# Side-chain recognition in a minibinder for a polyketide cyclase/dehydrase

The target is a polyketide cyclase/dehydrase from Halobacteriales.

Target sequence: MTLNPSETRIGELSFERTPDGPRLVVSREVDAAPAVVWNLLTDTHCWPEWGPSIVGVACEERFVRAGTRGHVRTVGGLELPFHVTECTDRRWTWRVAGVPATGHRVEPLREGCRVAFEVPPLAAAYTLVCWRALATIDQLARNA

Starting binder: MKKKKSKKKDFLLRYHAVHFILFMAFYNRLEEKIEKNDDDDDDDDDDDKRLYKRAKIIKKITFNLFVKFFIDSLSR

Co-folded model of the target and the binder:
């Protein structure tokens, strides 16, 4: 529980092996039920609320599952295709425009959960975006 | 052999391009938010302003990486 850095609520950064290989992992403890956070991560209608790069989603499936395909819309109207590559017990991953993108997972804790983004190491700069997303997810989950 | 190296460079170019596009989407939204809130003198803006300073540095690094791989794809 003593995991807060001096820059308050910034979260944690680690390097971990995942089923997709080594990843930079940005995480944050959230005082909310794991199911609440999982719904935020998997409900495509919620992505624009916490995904700072996303302003819209075109997808026939509201909640993602393995194999879900769609498009994310960015600022300026640019649409990028996406493909959910894995979606299992509280972890899902995707490719965007054919390249590996983030992984997303929720780890239950005794109270609340730990929410994490798995960032491919070659996209290390994207951890800053993930940190912002985690702060927003924290706020949304506590207000649910 | 040569074909394999070319495919790796093409993948890396696309990889960095996609992630640069996604980063810039975040960056542009953050910049727009700061411009809208500039007149508020609200302490909430301090976190966004600190994030924006970090994002400006990261933007330069990410752009330079994209350019590097683009030039490498043309030179080889």
């Amino acid at each position: 529980m003593t995991l807060n850095p001096s820059e308050t609520r910034i979260g944690e950064l680690s390097f971990e092996r995942t089923p997709d290989g080594p990843r930079l992992v940005v995480s944050r403890e959230v005082d909310a039920a794991p199911a609440v956070v999982w719904n935020l991560l998997t409900d495509t209608h919620c992505w624009p609320e916490w995904g700072p790069s996303i302003v819209g989603v075109a997808c026939e499936e509201r909640f993602v599952r393995a194999g879900t395909r769609g498009h994310v819309r960015t600022v300026g109207g640019l649409e990028l295709p996406f493909h959910v590559t894995e979606c299992t017990d509280r972890r899902w991953t995707w490719r965007v425009a054919g390249v590996p993108a983030t992984g997303h997972r929720v780890e239950p804790l005794r109270e609340g959960c730990r929410v994490a983004f798995e960032v491919p190491p070659l996209a290390a700069a994207y951890t800053l975006v993930c940190w912002r997303a985690l702060a927003t997810i924290d706020q949304l989950a506590r207000n649910a | 052999m040569k074909k394999k190296k070319s495919k790796k460079k093409d993948f890396l170019l696309r990889y960095h391009a996609v992630h640069f596009i996604l980063f810039m989407a975040f960056y542009n939204r953050l910049e727009e938010k700061i411009e809208k809130n500039d007149d508020d003198d609200d302490d909430d803006d301090d976190d966004d302003k600190r994030l924006y300073k970090r994002a400006k540095i990261i933007k330069k690094i990410t752009f330079n990486l994209f350019v590097k791989f683009f030039i490498d794809s043309l030179s080889r």

All structures and changes in binding described here are computed predictions, and none is confirmed by measurement.

## 1. Ile21Asp

With Ile21Asp, predicted affinity for the target falls sharply. Ile21, on the binder's first helix, rests against the target's Leu78, whereas the aspartate candidate cannot be placed reliably. A charged carboxylate is probably a poor partner for leucine. The starting binder remains the working design.

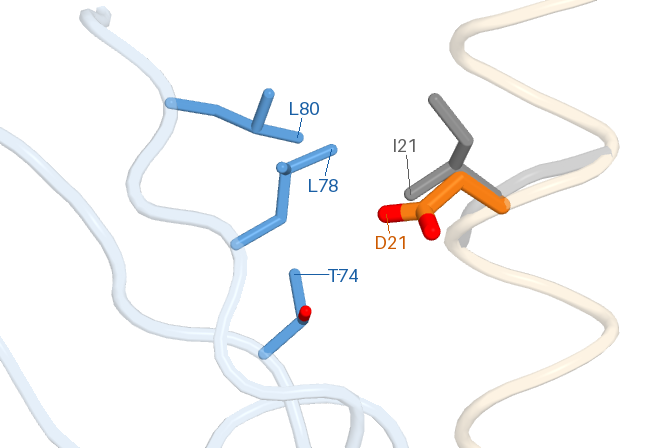
Ile21Asp beside target Thr74, Leu78 and Leu80, with the old side chain gray, the new one orange and the target's residues blue. Only one of the repeated predictions is pictured each time, with dashes for its possible hydrogen bonds; the text goes by what most predictions agree on, which may be fewer bonds.

## 2. Ile21Val

When Ile21Val is introduced, the modelled complex is about as tight as before. Valine is a carbon smaller but still reaches the target's Leu78, suggesting that nonpolar character matters more here than exact size. Ile21 stays.

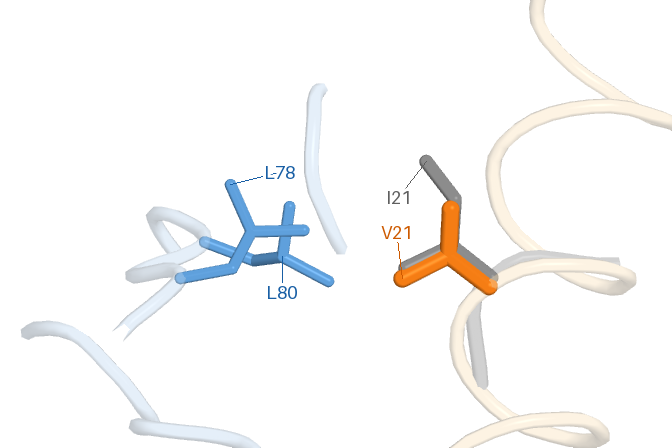
Ile21Val with target Leu78 and Leu80.

## 3. Arg29Ile

Taken on its own, Arg29Ile appears to disfavor binding in the prediction. The binder's Arg29 hydrogen-bonds to the backbone of target Pro52 and Ile54 and touches Val55 and Val75. The candidate has no dependable binding geometry, plausibly because isoleucine lacks arginine's reach and hydrogen-bond donors. Arginine is retained.

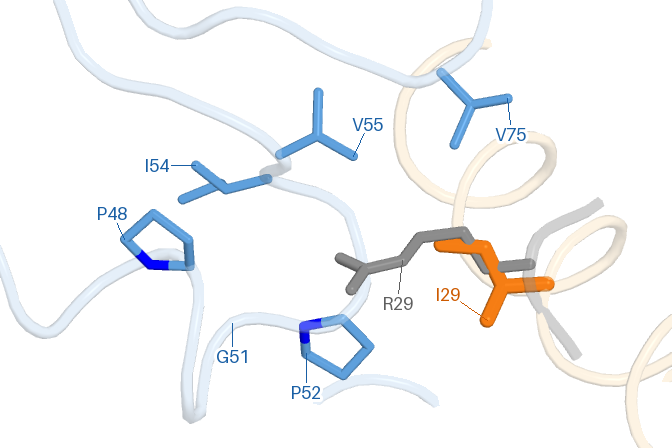
Arg29Ile with target Pro48, Gly51, Pro52, Ile54, Val55 and Val75.

## 4. Leu30Glu

In the event of Leu30Glu, affinity is expected to decrease. The binder's Leu30 only grazes the target's Arg132. Glutamate might seem a natural partner for that arginine, yet no convincing complex emerges, and so slight an original contact does not explain why. Leucine stays.

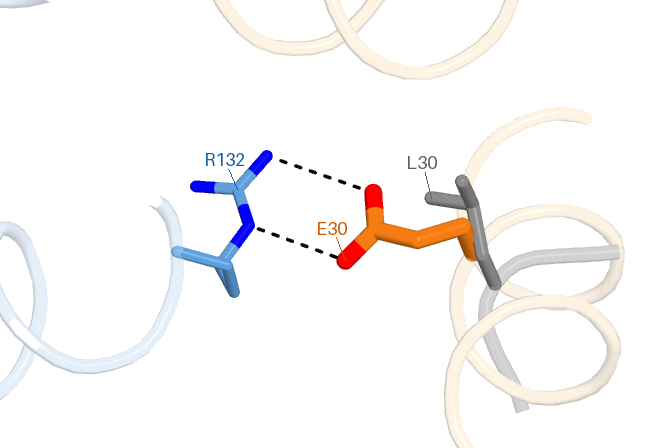
Leu30Glu with target Arg132.

## 5. His19Glu

When His19Glu is introduced, the predicted complex is weaker. The binder's His19 hydrogen-bonds to the backbone of target Pro100 and lies against Ala101 and Ala123. The candidate's placement is uncertain, but a negative charge probably suits these nonpolar neighbors poorly. It is set aside.

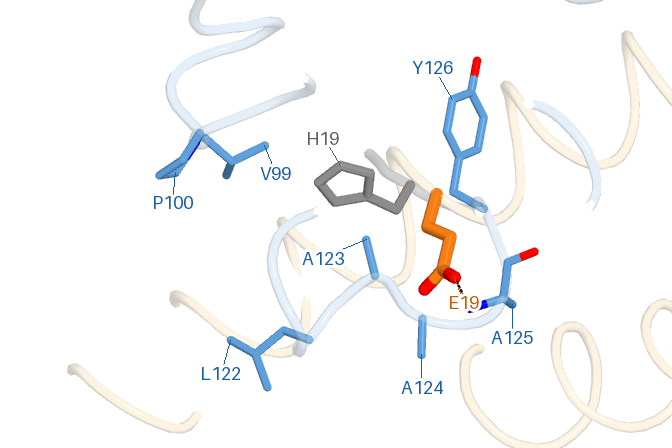
His19Glu with target Val99, Pro100 and Leu122 through Tyr126.

## 6. Phe23Ile

By itself, Phe23Ile is computed to disfavor binding strongly. The binder's Phe23 meets Val129 on a target helix, and with isoleucine the binding mode is unresolved. Both side chains are hydrophobic, so the loss may reflect the ring's reach and flat shape. Phenylalanine is kept.

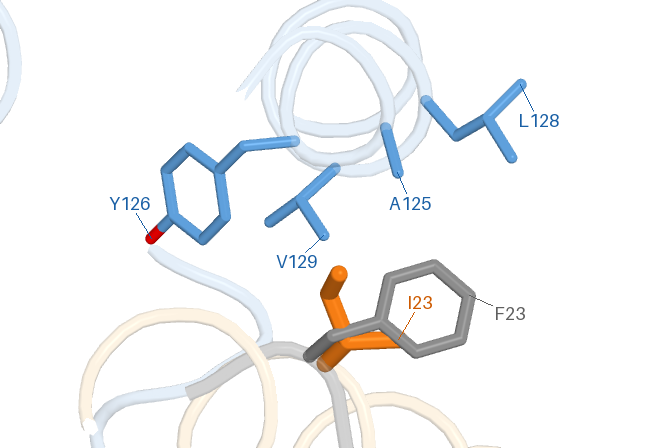
Phe23Ile with target Ala125, Tyr126, Leu128 and Val129.

## 7. Ala25Met

With Ala25Met, predicted affinity drops steeply. The binder's Ala25 sits against the target's Ser53 and Thr74, and the methionine candidate finds no reliable fit. A site that accepts a methyl group may have no room for a long chain. The working design is unchanged.

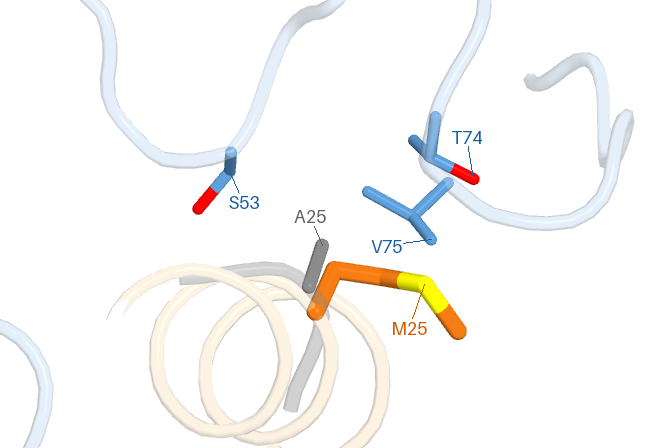
Ala25Met with target Ser53, Thr74 and Val75.

## 8. Ala25Trp

When Ala25Trp is introduced, the modelled complex is much weaker. A rigid indole replaces the methyl group facing target Ser53 and Thr74, and again no credible arrangement results. Crowding would account for both this candidate and the methionine one. Alanine stays.

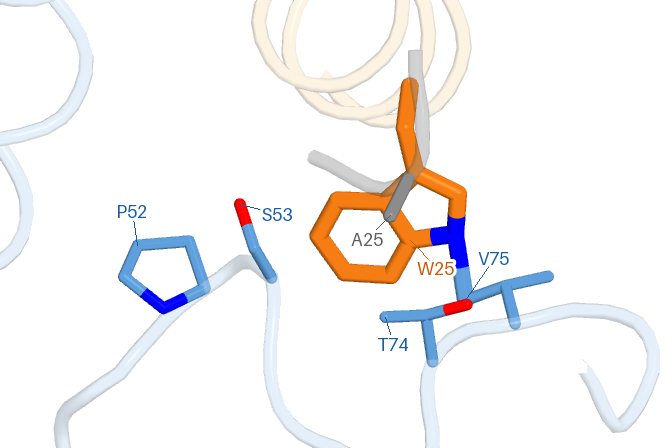
Ala25Trp with target Pro52, Ser53, Thr74 and Val75.

## 9. His19Phe

Taken alone, His19Phe is predicted to favor binding strongly. Phenylalanine gives up the hydrogen bond to the target's Pro100, keeps Ala101 and Ala123, and adds Val99, Pro120 and Tyr126. Together with the glutamate result, this suggests a pocket that rewards nonpolar surface over polar bonding.

Elsewhere, binder Arg14 gains a hydrogen bond to the backbone of target Ala97, while binder Ile21 and Phe23 reach target Thr74 and Leu128, respectively. Binder His16, Leu22 and Arg29 lose their respective contacts with target Leu122, Leu80 and Val55. This candidate becomes the working design.

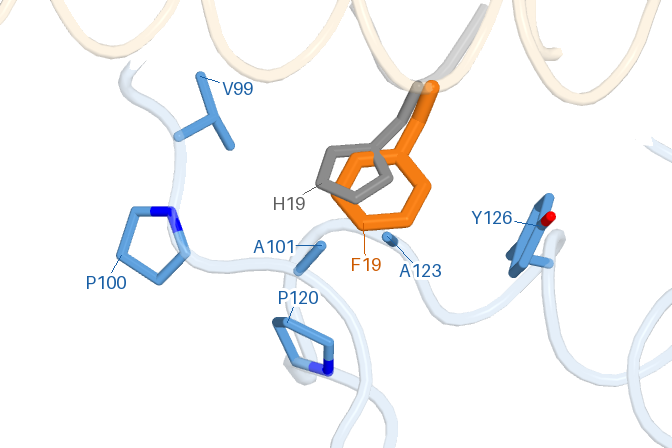
His19Phe with target Val99, Pro100, Ala101, Pro120, Ala123 and Tyr126.

## 10. Ala55Phe

In the event of Ala55Phe, affinity is expected to fall far below that of the working design. Ala55, on the binder's second helix, just brushes the target's Leu128. The phenylalanine candidate cannot be positioned with confidence, perhaps because the ring crowds the interface or the binder's own helices. It is not adopted.

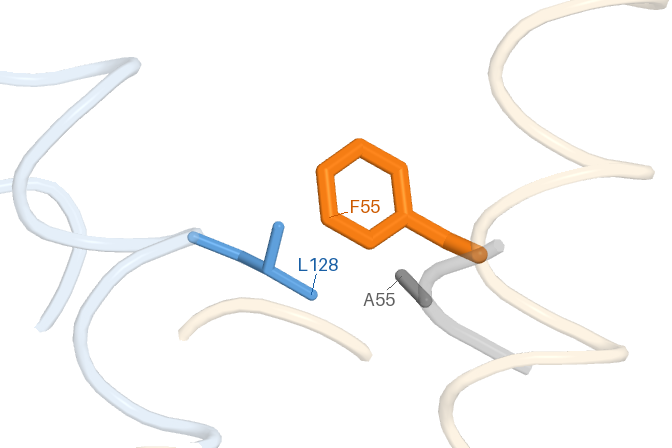
Ala55Phe with target Leu128.

## 11. Leu22Phe

When Leu22Phe is introduced, the computed complex is weaker. The binder's Leu22 contacts target Ser53 and Tyr126, and its backbone hydrogen-bonds to Ser53. Phenylalanine preserves all this and also reaches target Val72, Thr74, Leu80, Trp94 and Val96.

However, binder Phe23 and Met24 lose touch with target Leu128 and Val75, respectively, and binder Arg29 loses a hydrogen bond to the backbone of target Pro48. The larger ring may gain its contacts by displacing the rest of the helix. Leucine stays.

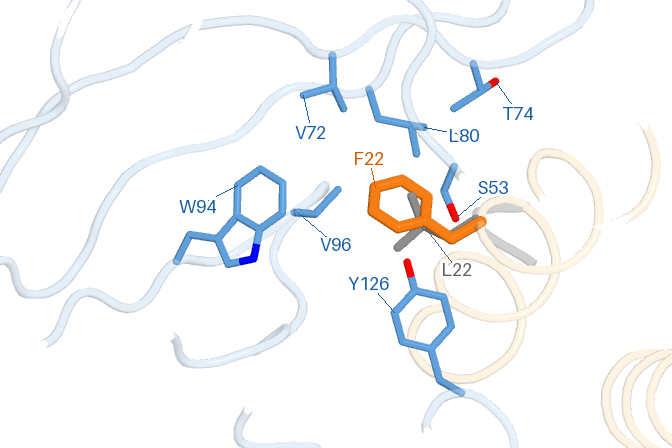
Leu22Phe with target Ser53, Val72, Thr74, Leu80, Trp94, Val96 and Tyr126.

## 12. Leu51Asn

On its own, Leu51Asn appears in the modelling to disfavor binding heavily. Leu51, on the binder's second helix, lies against target Leu128 and Arg132. The asparagine candidate has no trustworthy placement, and its short polar amide is probably a poor replacement for that hydrophobic cover. Leucine is retained.

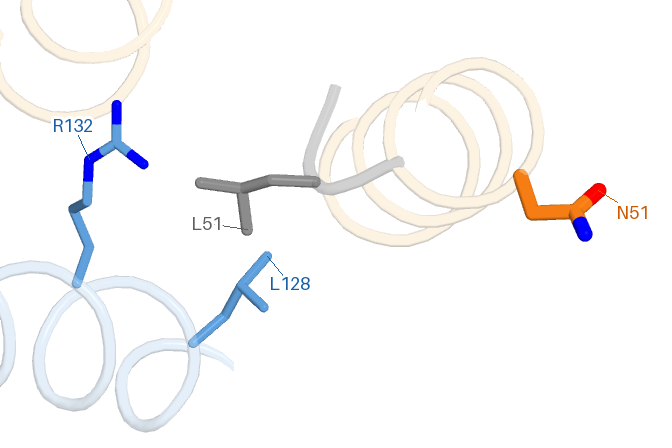
Leu51Asn, laid onto the earlier design's pose, with target Leu128 and Arg132.

## 13. Met24Leu

With Met24Leu, predicted affinity stays about where it is. Either side chain at this first-helix position touches the target's Val75, which seems indifferent to the choice between these similarly sized hydrophobic groups. The working design keeps Met24.

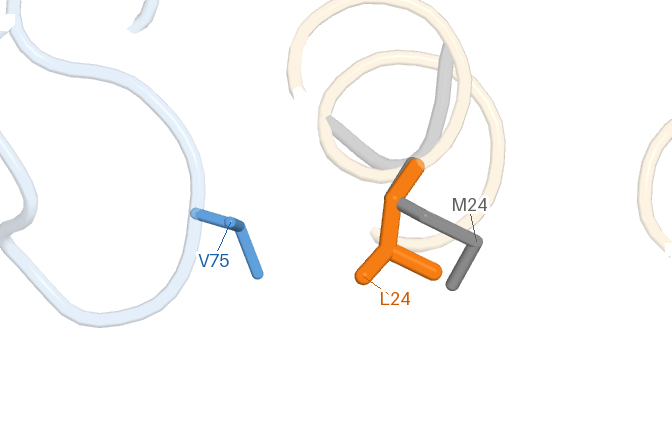
Met24Leu with target Val75.

## 14. Phe11Tyr

When Phe11Tyr is introduced, the modelled complex is essentially no different in strength. Both rings rest on the target's Pro100, so the added hydroxyl appears to contribute little. Binder Arg14 loses its hydrogen bond to target Ala97 without evident cost. Phe11 stays.

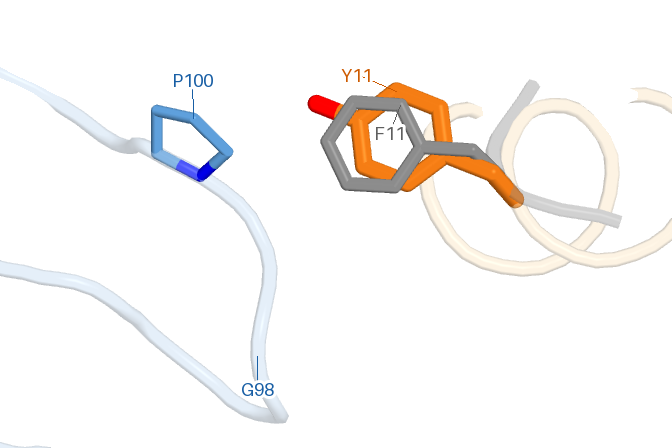
Phe11Tyr with target Gly98 and Pro100.

## 15. Ala25Glu

Taken by itself, Ala25Glu is predicted to disfavor binding strongly. In the working design, Ala25 nestles against target Ser53, Thr74 and Val75. Glutamate instead hydrogen-bonds to Thr74 and to the backbone of Gly76, which it also lies against.

Binder Phe11 and Phe23 gain target Val99 and Ala125, respectively, but binder Val18, Phe19 and Ile21 lose target Val96, Pro120 and Thr74. As with methionine and tryptophan, size is the likely problem, and new hydrogen bonds do not compensate. Alanine is kept.

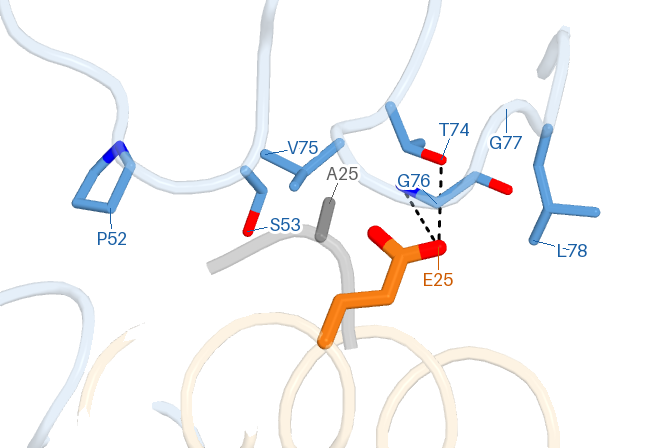
Ala25Glu with target Pro52, Ser53 and Thr74 through Leu78.

## 16. Tyr15Phe

In the event of Tyr15Phe, affinity is expected to increase. The binder's Tyr15 touches target Val99, Pro100 and Pro120 and hydrogen-bonds to the Pro100 backbone. Phenylalanine leaves Pro100, keeps Val99 and Pro120, and gains Leu122 and Ala123, while binder Arg14 loses its bond to target Ala97. Removing the hydroxyl may let the ring settle into more hydrophobic surroundings. The substitution is carried forward.

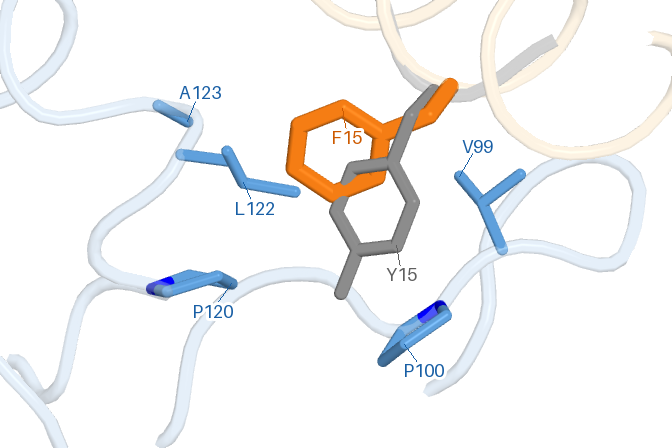
Tyr15Phe with target Val99, Pro100, Pro120, Leu122 and Ala123.

## The resulting design

The best design overall carries Tyr15Phe/His19Phe. It is predicted to bind far better than the starting binder, through a confidently modelled interface.

Final sequence: MKKKKSKKKDFLLRFHAVFFILFMAFYNRLEEKIEKNDDDDDDDDDDDKRLYKRAKIIKKITFNLFVKFFIDSLSR

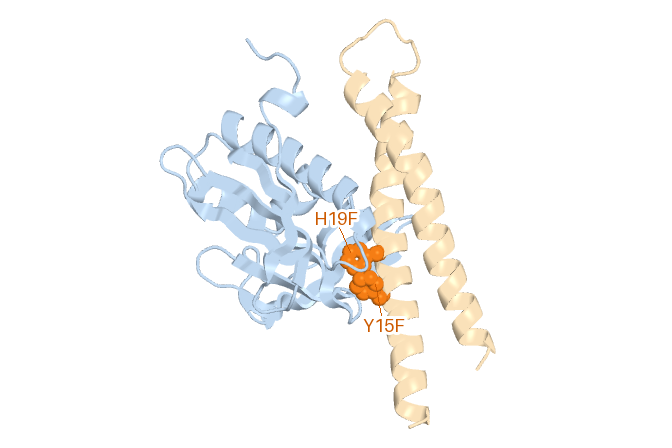
The whole final complex, with the target pale blue, the binder pale orange and the side chains that differ from the start as orange spheres.

## What this target wants from a binder

The predictions favor a largely hydrophobic face on the binder's first helix. Phenylalanines at 15 and 19 cover the target's loops around Pro120 and Ala123, and both outperform polar rings that hydrogen-bond to Pro100. Binder position 23 prefers phenylalanine to isoleucine against the target helix, 22 prefers leucine to phenylalanine, and 25 favors alanine over every larger residue tried. There is latitude at 11 (phenylalanine or tyrosine), 21 (isoleucine or valine) and 24 (methionine or leucine).

Binder Arg29 is worth keeping for its hydrogen bonds to the target backbone around Pro52. The second helix does better with leucine at 51 and alanine at 55, both near target Leu128. Binder Val18, Phe26 and Ile58 also contact the target, and Asp48 forms a salt bridge with its Arg132, but none of these is tested by substitution.

The predictions argue against acidic side chains at binder positions 19, 21, 25 and 30, a polar amide at 51, and added bulk at 22, 25 and 55. Extra contacts at one position appear to be of little value if the neighboring residues lose their fit.